The target is a FAS1-like dehydratase domain-containing protein from Acidimicrobiia.

Target sequence: MGNAEAPVELGAVRDRWVGVEFDWASFDMRVEDMVAWAKACGEQDPRFTDPDHTDFQAHPGFTTHCMSGRVLPDDFPQIGGGFGIDGGKNVQVHAPIRAGDTLHATTTIADVFDKTGRSGTMIFIVQRMEFRNDEGELVSTVDWKMIKKA

Starting minibinder sequence: VIRWLFLMLIVPPEDAGKTVVDDIKDEGVRESIYRFLEMVKESGAKNPKWAFIKDKDGDLVLLIIVKVDN

Predicted structure:
């Protein structure tokens, strides 16, 4: 009968996993790395490329480079049977990131859902990283959308 | 609130330097780019920027970056 594990009830997966913290990491904000990233992204605004600018800060995308140690929790269930598709990252900037900051990131499952379109059913797993400075201020949120075919 | 959309993919050597999405052989990379560009279109964002970076592990990384002005 089921010769492959059927796609599981996403409701149960959501109930078990949404909101679960599963990774914790720290990242040092070094001038050289910040400038190199901004330039690689094609950024020309001196707030992101010139360390002597009075409002020098990390490019908004710099935290997408600060990856969690685990992509998903160790016992996260296998969902979908197809190859993975990277759905990209959505970045919210809440406050400037300054050179010399240490950012403390927590990684959670933000959502698990499906969509059915002309190409069939796709399953979305959203990883969220929240970056806080040493004062505890949330400075960046990075949502990473991972997509699997059902 | 200013939002940014990023796609960051490790590109296998066989697809290095390709500038046309349909020419990319890796199905996961090709599908990821198509899906991302559709999301960019749906968001109303314009003029995504493309960049290639070699990371510290030697992997070729494709970046597609766009600011979403809402």
């Amino acid at each position: 009968m089921g010769n492959a594990e059927a796609p599981v009830e996403l409701g149960a997966v959501r109930d078990r996993w949404v909101g679960v913290e599963f990774d914790w990491a720290s990242f040092d904000m070094r001038v050289e790395d910040m400038v190199a990233w901004a330039k690689a992204c094609g950024e020309q605004d001196p707030r992101f490329t010139d360390p002597d600018h009075t409002d020098f800060q990390a490019h908004p995308g710099f935290t997408t480079h600060c990856m969690s140690g685990r992509v998903l929790p160790d016992d996260f269930p296998q969902i979908g049977g197809g190859f993975g598709i990277d759905g990209g990252k959505n970045v919210q900037v809440h406050a400037p990131i300054r050179a010399g900051d240490t950012l403390h990131a927590t990684t959670t499952i933000a959502d698990v859902f499906d969509k059915t379109g002309r190409s069939g059913t796709m399953i979305f797993i959203v990883q969220r990283m929240e970056f806080r400075n040493d004062e505890g201020e949330l400075v960046s949120t990075v949502d990473w959308k991972m997509i699997k075919k059902a | 609130v200013i939002r940014w959309l990023f796609l960051m993919l490790i590109v296998p050597p066989e697809d290095a330097g390709k500038t046309v999405v349909d020419d990319i052989k890796d199905e996961g990379v090709r599908e990821s780019i198509y899906r991302f560009l559709e999301m960019v279109k749906e968001s109303g964002a314009k003029n995504p920027k493309w960049a290639f970076i070699k990371d510290k592990d030697g992997d070729l990384v494709l970046l597609i970056i766009v600011k979403v002005d809402n």

All structures and outcomes described here are computed predictions, and none has been checked by experiment.

What does Arg35→Ala do to the starting design? In the binder's first helix, Arg35 rests against the target's Ile85. The change is predicted to improve binding, and this design becomes the incumbent, the best so far and the base for further changes. Ala35 only grazes target Ile85 and Ile147, while binder Leu63 gains a contact with target Cys41. A long, charged side chain may suit this nonpolar patch poorly, so trimming it could let the binder settle more comfortably.

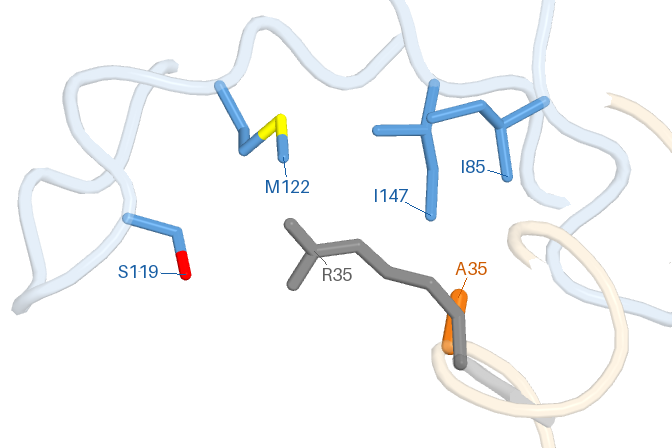
Arg35→Ala, with the old side chain in gray, the new one in orange, and target residues including Ile85 and Ile147 in blue. Here and below, any dashes link polar atoms that lie close in one sampled model; some don't hold up in repeat predictions, and the text doesn't count them.

How does Ser32→Tyr fare in the same helix? The binder's Ser32 lies against target Asp86 and forms a hydrogen bond to its backbone. The design scores far below the incumbent, so serine stays. The variant cannot be placed on the target with confidence, which leaves its contacts unknown. A likely explanation is that serine's short side chain allows a close approach that a bulky ring obstructs.

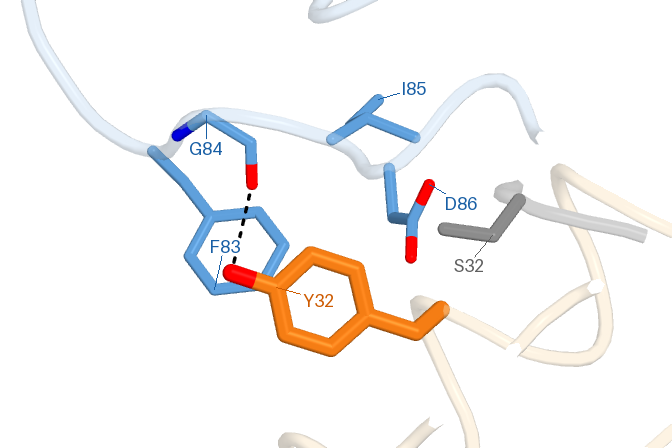
Ser32→Tyr beside target Phe83, Gly84, Ile85 and Asp86.

What follows from Leu7→Lys + Glu31→Gln? Leu7, on the binder's first strand, touches target Asp86, and Glu31, on its first helix, touches target Ile85. Predicted affinity is much lower, and neither change is kept. No reliable bound arrangement emerges. Although lysine might seem a natural partner for aspartate, position 7 may need a nonpolar side chain. With both changes made together, however, the loss cannot be assigned to either.

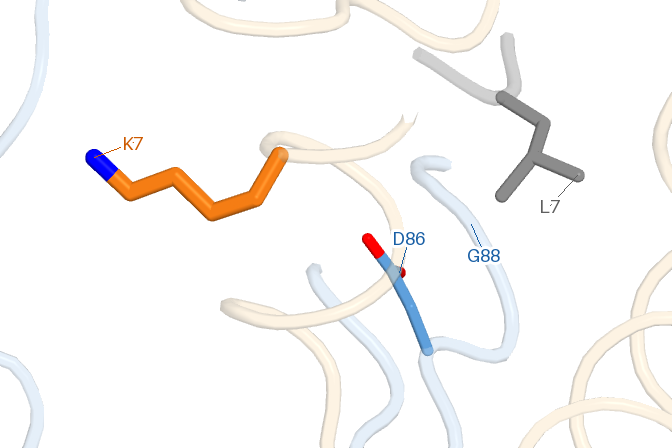
Leu7→Lys, overlaid on the earlier design's pose, near target Asp86 and Gly88.

And what of Leu7→Glu alone? This puts a negative charge in place of the leucine that contacts target Asp86. The design is predicted to bind far worse than the incumbent and is set aside. Again there is no trustworthy model of the complex, but this time position 7 is isolated as the cause. Repulsion from Asp86 is plausible, though the cost of shielding any charge from water would also account for the lysine design.

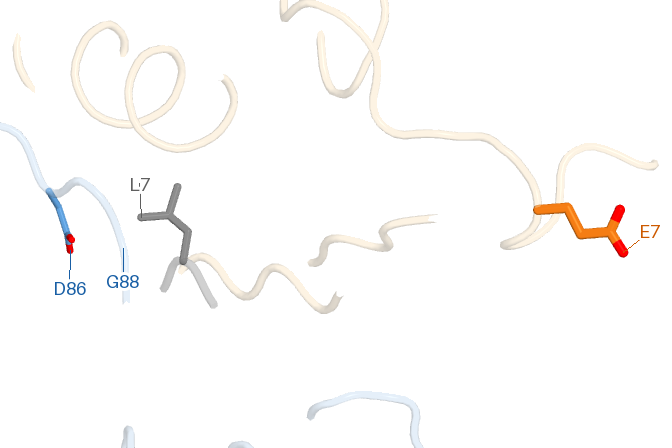
Leu7→Glu, superimposed on the earlier design's pose, with target Asp86 and Gly88.

Where does Trp4→Met + Leu7→Met rank? The binder's Trp4 leans on target His59 and Pro60 and shares a backbone hydrogen bond with target Val91, while Leu7 meets target Asp86. The design scores about level with the incumbent, which stays. Met4 keeps Pro60 and the backbone bond but loses His59, and Met7 reaches target Gly87 as well as Asp86. Elsewhere, binder Ile2 meets target Pro60, and binder Lys49 hydrogen-bonds to the backbone of target Gly42. Flexible nonpolar side chains seem acceptable here, though opposing effects could be cancelling.

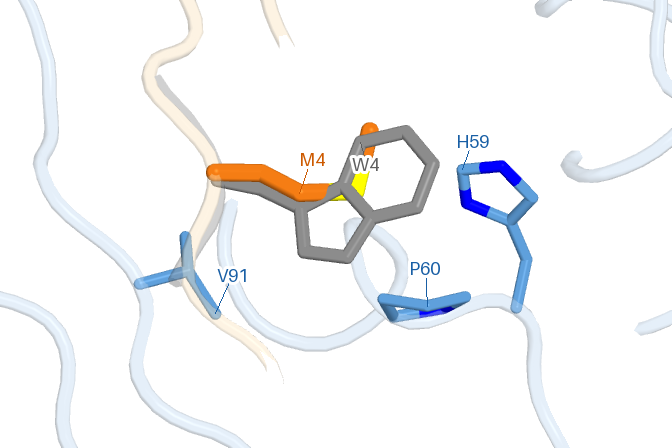
Trp4→Met next to target His59, Pro60 and Val91.

What happens with Trp4→Tyr + Ile53→Tyr? Trp4 again starts against target His59 and Pro60, and Ile53, on the binder's second strand, touches target Ala40. Predicted affinity is higher, and both tyrosines pass into the new incumbent. Tyr4 retains Pro60 and the backbone bond to target Val91 but gives up His59, while Tyr53 still sits on Ala40. These contacts do not explain the gain, and neither change can be credited alone.

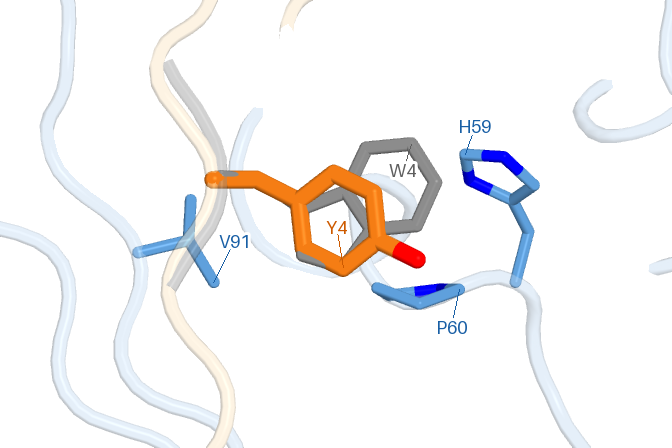
Trp4→Tyr with target His59, Pro60 and Val91.

How does the binder respond to Ile2→Leu + Ile65→Thr? Its Ile2 pairs backbone to backbone with target Val93, and its Ile65, on the third strand, contacts target Cys41. The design scores below the incumbent and is dropped. Leu2 preserves the backbone bond, whereas Thr65 has no lasting contact with the target. A polar hydroxyl in a nonpolar setting is a reasonable suspect, although the change at position 2 could contribute.

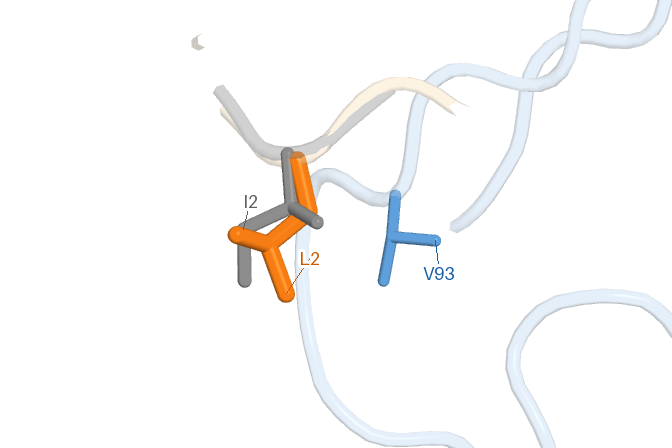
Ile2→Leu alongside target Val93.

What is the effect of Phe6→Val? On the binder's first strand, Phe6 touches target His59, Pro60, Gly61, Thr64 and Val91, and its backbone hydrogen-bonds to that of target Lys89. The design is predicted to bind better and takes over as the incumbent. Val6 keeps only Thr64 and the backbone bond. Binder Tyr4 now reaches target His59 and binder Met8 reaches target Thr64, while binder Ile65 loses target Cys41. Valine favors strand geometry, and its smaller size may let its neighbors fit better. A residue that touches more of the target is not necessarily the best choice.

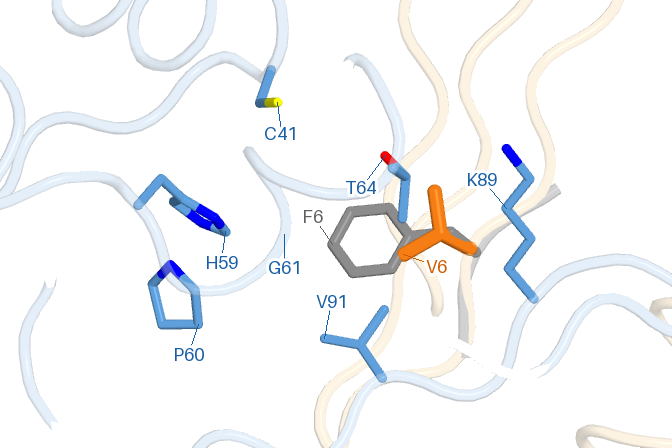
Phe6→Val among target residues including His59, Pro60, Thr64, Lys89 and Val91.

Does Glu27→Trp shift the prediction? In the incumbent, this residue of the first helix has no consistent contact with the target. Predicted affinity is essentially unchanged, so glutamate remains. Trp27 does lie against target Phe83 and Ile85, both suitable partners for an aromatic ring, but the added contact brings no evident benefit.

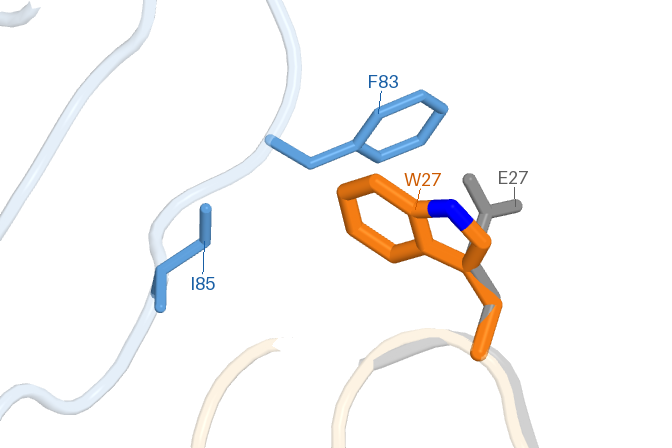
Glu27→Trp near target Phe83 and Ile85.

What about Ile2→Glu, near the start of the binder's first strand? Ile2 meets the target through its backbone hydrogen bond with Val93. The design scores about the same as the incumbent and is not adopted. Glu2 keeps that bond. Binder Glu31 gains target Phe83, while binder Tyr4 and Met8 lose target His59 and Thr64, respectively. Position 2 probably tolerates such a different side chain because its main contribution comes from the backbone.

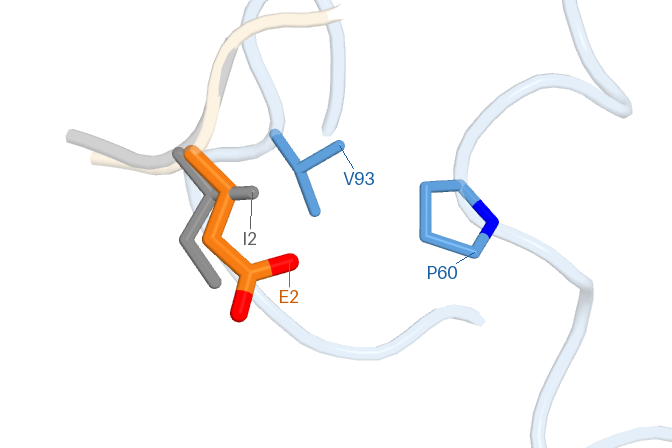
Ile2→Glu beside target Pro60 and Val93.

How does Ser32→Gln compare with the incumbent? The serine that nestles against target Asp86 and bonds to its backbone gives way to a longer polar residue. The change is predicted to impair binding severely and is discarded. Gln32 still hydrogen-bonds to the Asp86 backbone, but it now rests on target Ile85, and binder Tyr4 loses target His59. Keeping the hydrogen bond is evidently not enough, perhaps because the extra length disturbs how the helix sits.

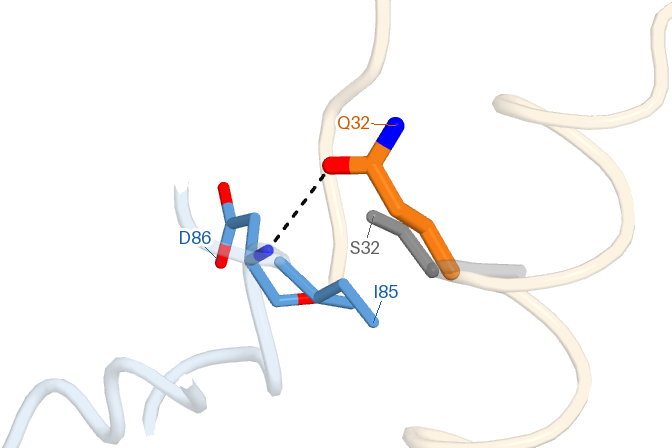
Ser32→Gln with target Ile85 and Asp86.

What comes of Ile65→Leu? In the current incumbent, the binder's Ile65 lies against target Trp37. The design is predicted to bind about equally well, and isoleucine is retained. Leu65 touches target Cys41 instead, and binder Met8 loses target Thr64. The two side chains match in size and nonpolar character, which may matter more here than where they branch.

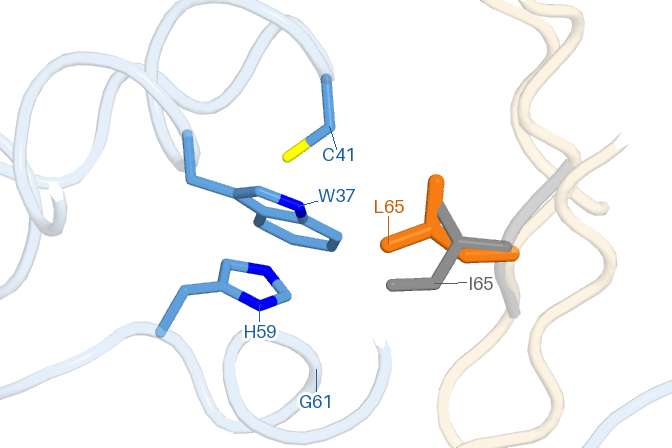
Ile65→Leu amid target Trp37, Cys41, His59 and Gly61.

And if the change is Ile65→Val? This shortens the side chain that touches target Trp37 by one carbon. The design again scores on a par with the incumbent, which remains in place. Val65 only brushes target Trp37, Cys41 and His59, and binder Met8 loses target Thr64. Close contact from position 65 thus seems dispensable. If the similarly sized threonine caused the earlier loss, its polarity is the likelier reason.

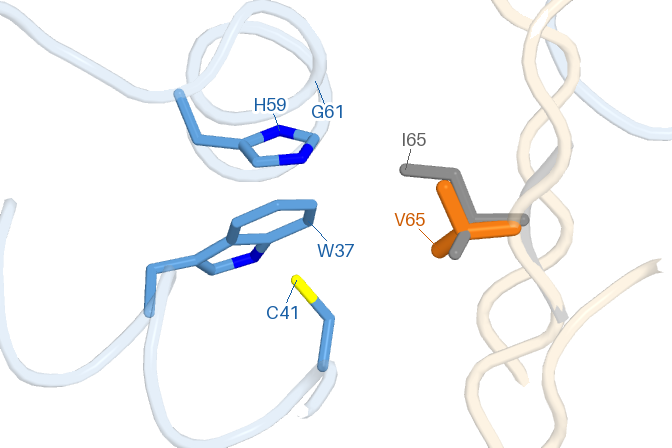
Ile65→Val with target Trp37, Cys41, His59 and Gly61.

What does Leu5→Arg + Val6→Gln do to the binder's first strand? Leu5 rests on target Asn90, while Val6 touches target Thr64 and pairs with the backbone of target Lys89. Predicted affinity is far lower, and both changes are rejected. Arg5 brings its positive charge close to that of target Lys145. Gln6 keeps valine's contacts and adds target Trp37 and a hydrogen bond to Thr64. Binder Met39 gains target Gly87, and binder Met8 loses Thr64. Charge repulsion may be responsible, as may a partly buried amide at position 6, and this design cannot separate them.

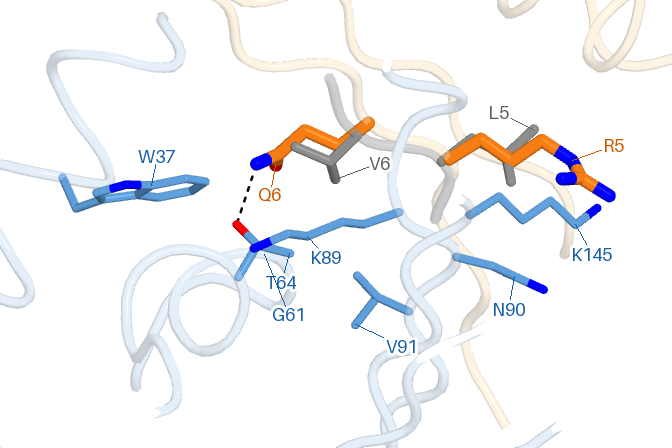
Leu5→Arg + Val6→Gln with target residues including Trp37, Thr64, Asn90 and Lys145.

Where does Leu63→Trp leave the design? Leu63, on the binder's third strand, sits against target Trp37 and Cys41. The variant is predicted to bind worse, so leucine stays. Trp63 touches the same residues, and the contacts alone offer no explanation. The large, rigid ring may simply fit this helical surface less well.

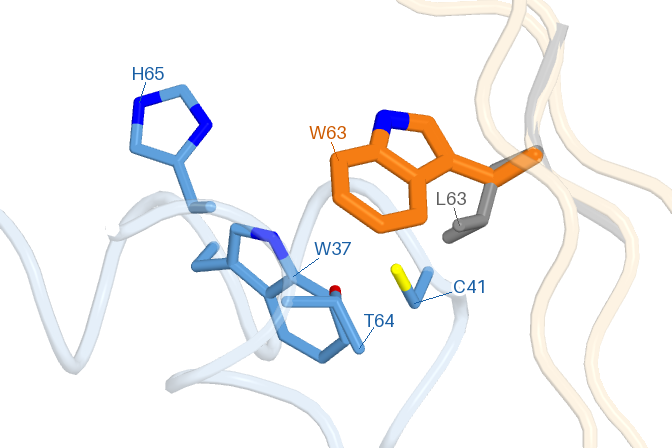
Leu63→Trp near target Trp37, Cys41, Thr64 and His65.

How does Tyr53→Trp turn out? The binder's Tyr53 covers Ala40 on the same target helix. Predicted affinity hardly moves, and the incumbent keeps its tyrosine. Trp53 also covers Ala40, while binder Met8 loses target Thor64. Alanine offers only a small nonpolar surface, so a larger ring may have little more to bury.

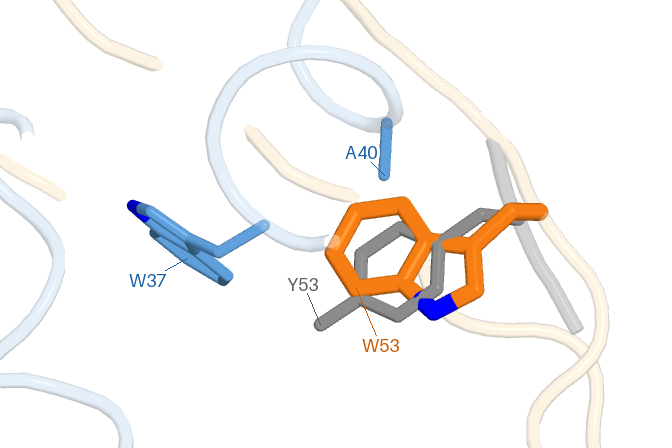
Tyr53→Trp beside target Trp37 and Ala40.

What results from Ser32→His? Histidine, like the serine it replaces against target Asp86, can form a hydrogen bond to the backbone there. The design scores far below the incumbent and is not kept. His32 makes that bond and touches target Ile85 and Asp86, but binder Leu9 loses its own contact with Asp86. Tyrosine, glutamine and histidine differ in chemistry yet are all larger than serine, which points to limited room at this position.

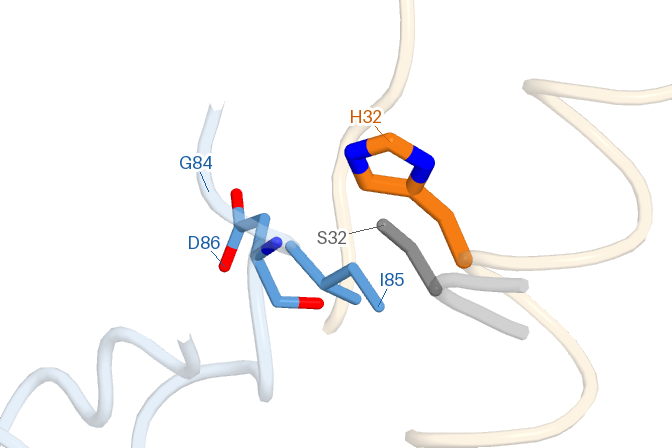
Ser32→His next to target Gly84, Ile85 and Asp86.

What is predicted for Ile2→Glu + Leu7→Ile? The binder's Ile2 pairs with the backbone of target Val93, and its Leu7 lies on target Asp86. The design scores roughly even with the incumbent, and neither change is carried forward. Glu2 holds the backbone bond, Ile7 touches target Gly88 along with Asp86, and binder Tyr4 loses target His59. This fits the idea that position 2 is permissive and that position 7 accepts several nonpolar shapes.

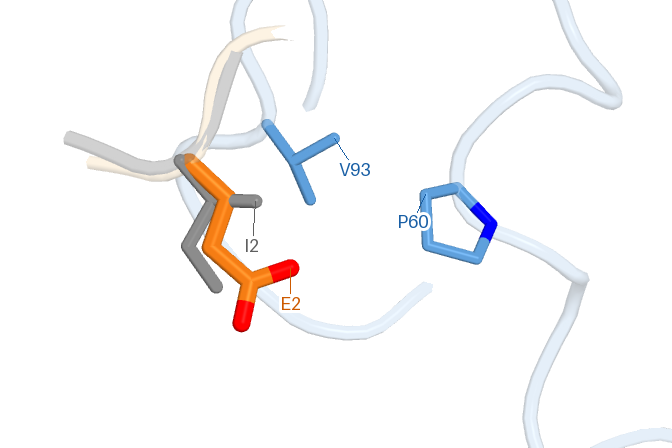
Ile2→Glu with target Pro60 and Val93.

How does Met8→Glu + Ala51→His fare? Met8, on the binder's first strand, contacts target Trp37 and Thr64, while Ala51, on its second, scarcely reaches target Ala40. The pair is predicted to improve binding, and the design becomes the incumbent. Glu8 stays against Trp37 and forms hydrogen bonds to both it and target His65. His51 rests on target Cys41 and hydrogen-bonds to its backbone. Binder Val6 also gains Trp37, binder Phe36 gains target Gly87, and binder Glu42 forms a salt bridge with target Lys115. The new polar groups probably help because they find partners, such as the ring NH groups that can donate to a carboxylate, but the share due to each change is unknown.

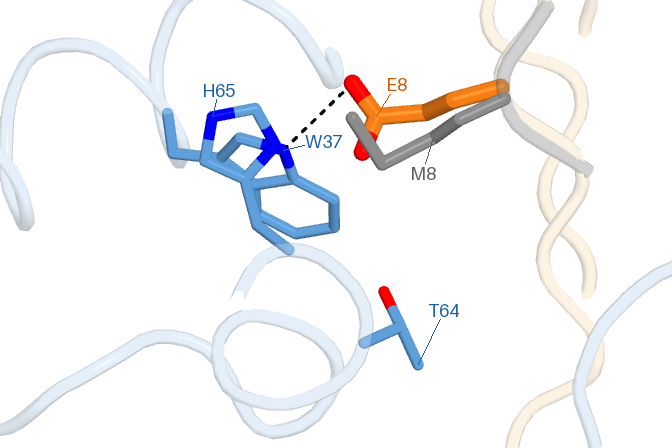
Met8→Glu among target Trp37, Thr64 and His65.

This incumbent is the best design overall. It carries Trp4→Tyr + Phe6→Val + Met8→Glu + Arg35→Ala + Ala51→His + Ile53→Tyr, scores far above the starting design, and has a confidently predicted interface.

Final sequence: VIRYLVLELIVPPEDAGKTVVDDIKDEGVRESIYAFLEMVKESGAKNPKWHFYKDKDGDLVLLIIVKVDN

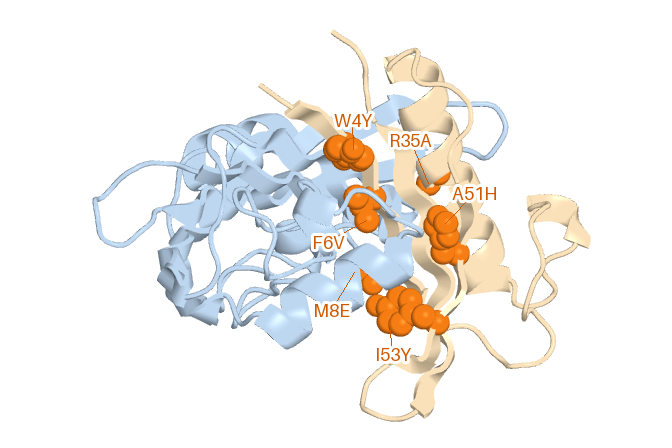
The whole final complex, with the target in pale blue, the binder in pale orange, and side chains that differ from the start as orange spheres.

The predictions favor a binder whose first strand pairs with the target's, using backbone hydrogen bonds from positions 2, 4 and 6 to target Val93, Val91 and Lys89. The side chain at binder position 2 can vary, tyrosine serves at 4 against target His59 and Pro60, and compact valine is preferred to phenylalanine at 6. Positions 5 and 7 are best left nonpolar. Glutamate at 7 is strongly disfavored, as are the paired changes that include lysine at 7 or arginine at 5. In the binder's helix, the predictions favor small residues: serine at 32, bonded to the backbone of target Asp86, and alanine at 35 near target Ile85. Larger side chains at 32 are the clearest thing to avoid.

Against the target's helices, the favored design combines nonpolar contact with well-matched hydrogen bonds. It has medium-sized aliphatic residues at binder positions 63 and 65 near target Trp37 and Cys41, an aromatic ring at 53 over target Ala40, and the pair of Glu8 and His51 bonding to target Trp37, His65 and the Cys41 backbone. The predictions argue against tryptophan at 63 and, less certainly, a polar residue at 65, and they give no reward for extra bulk at 27 or 53.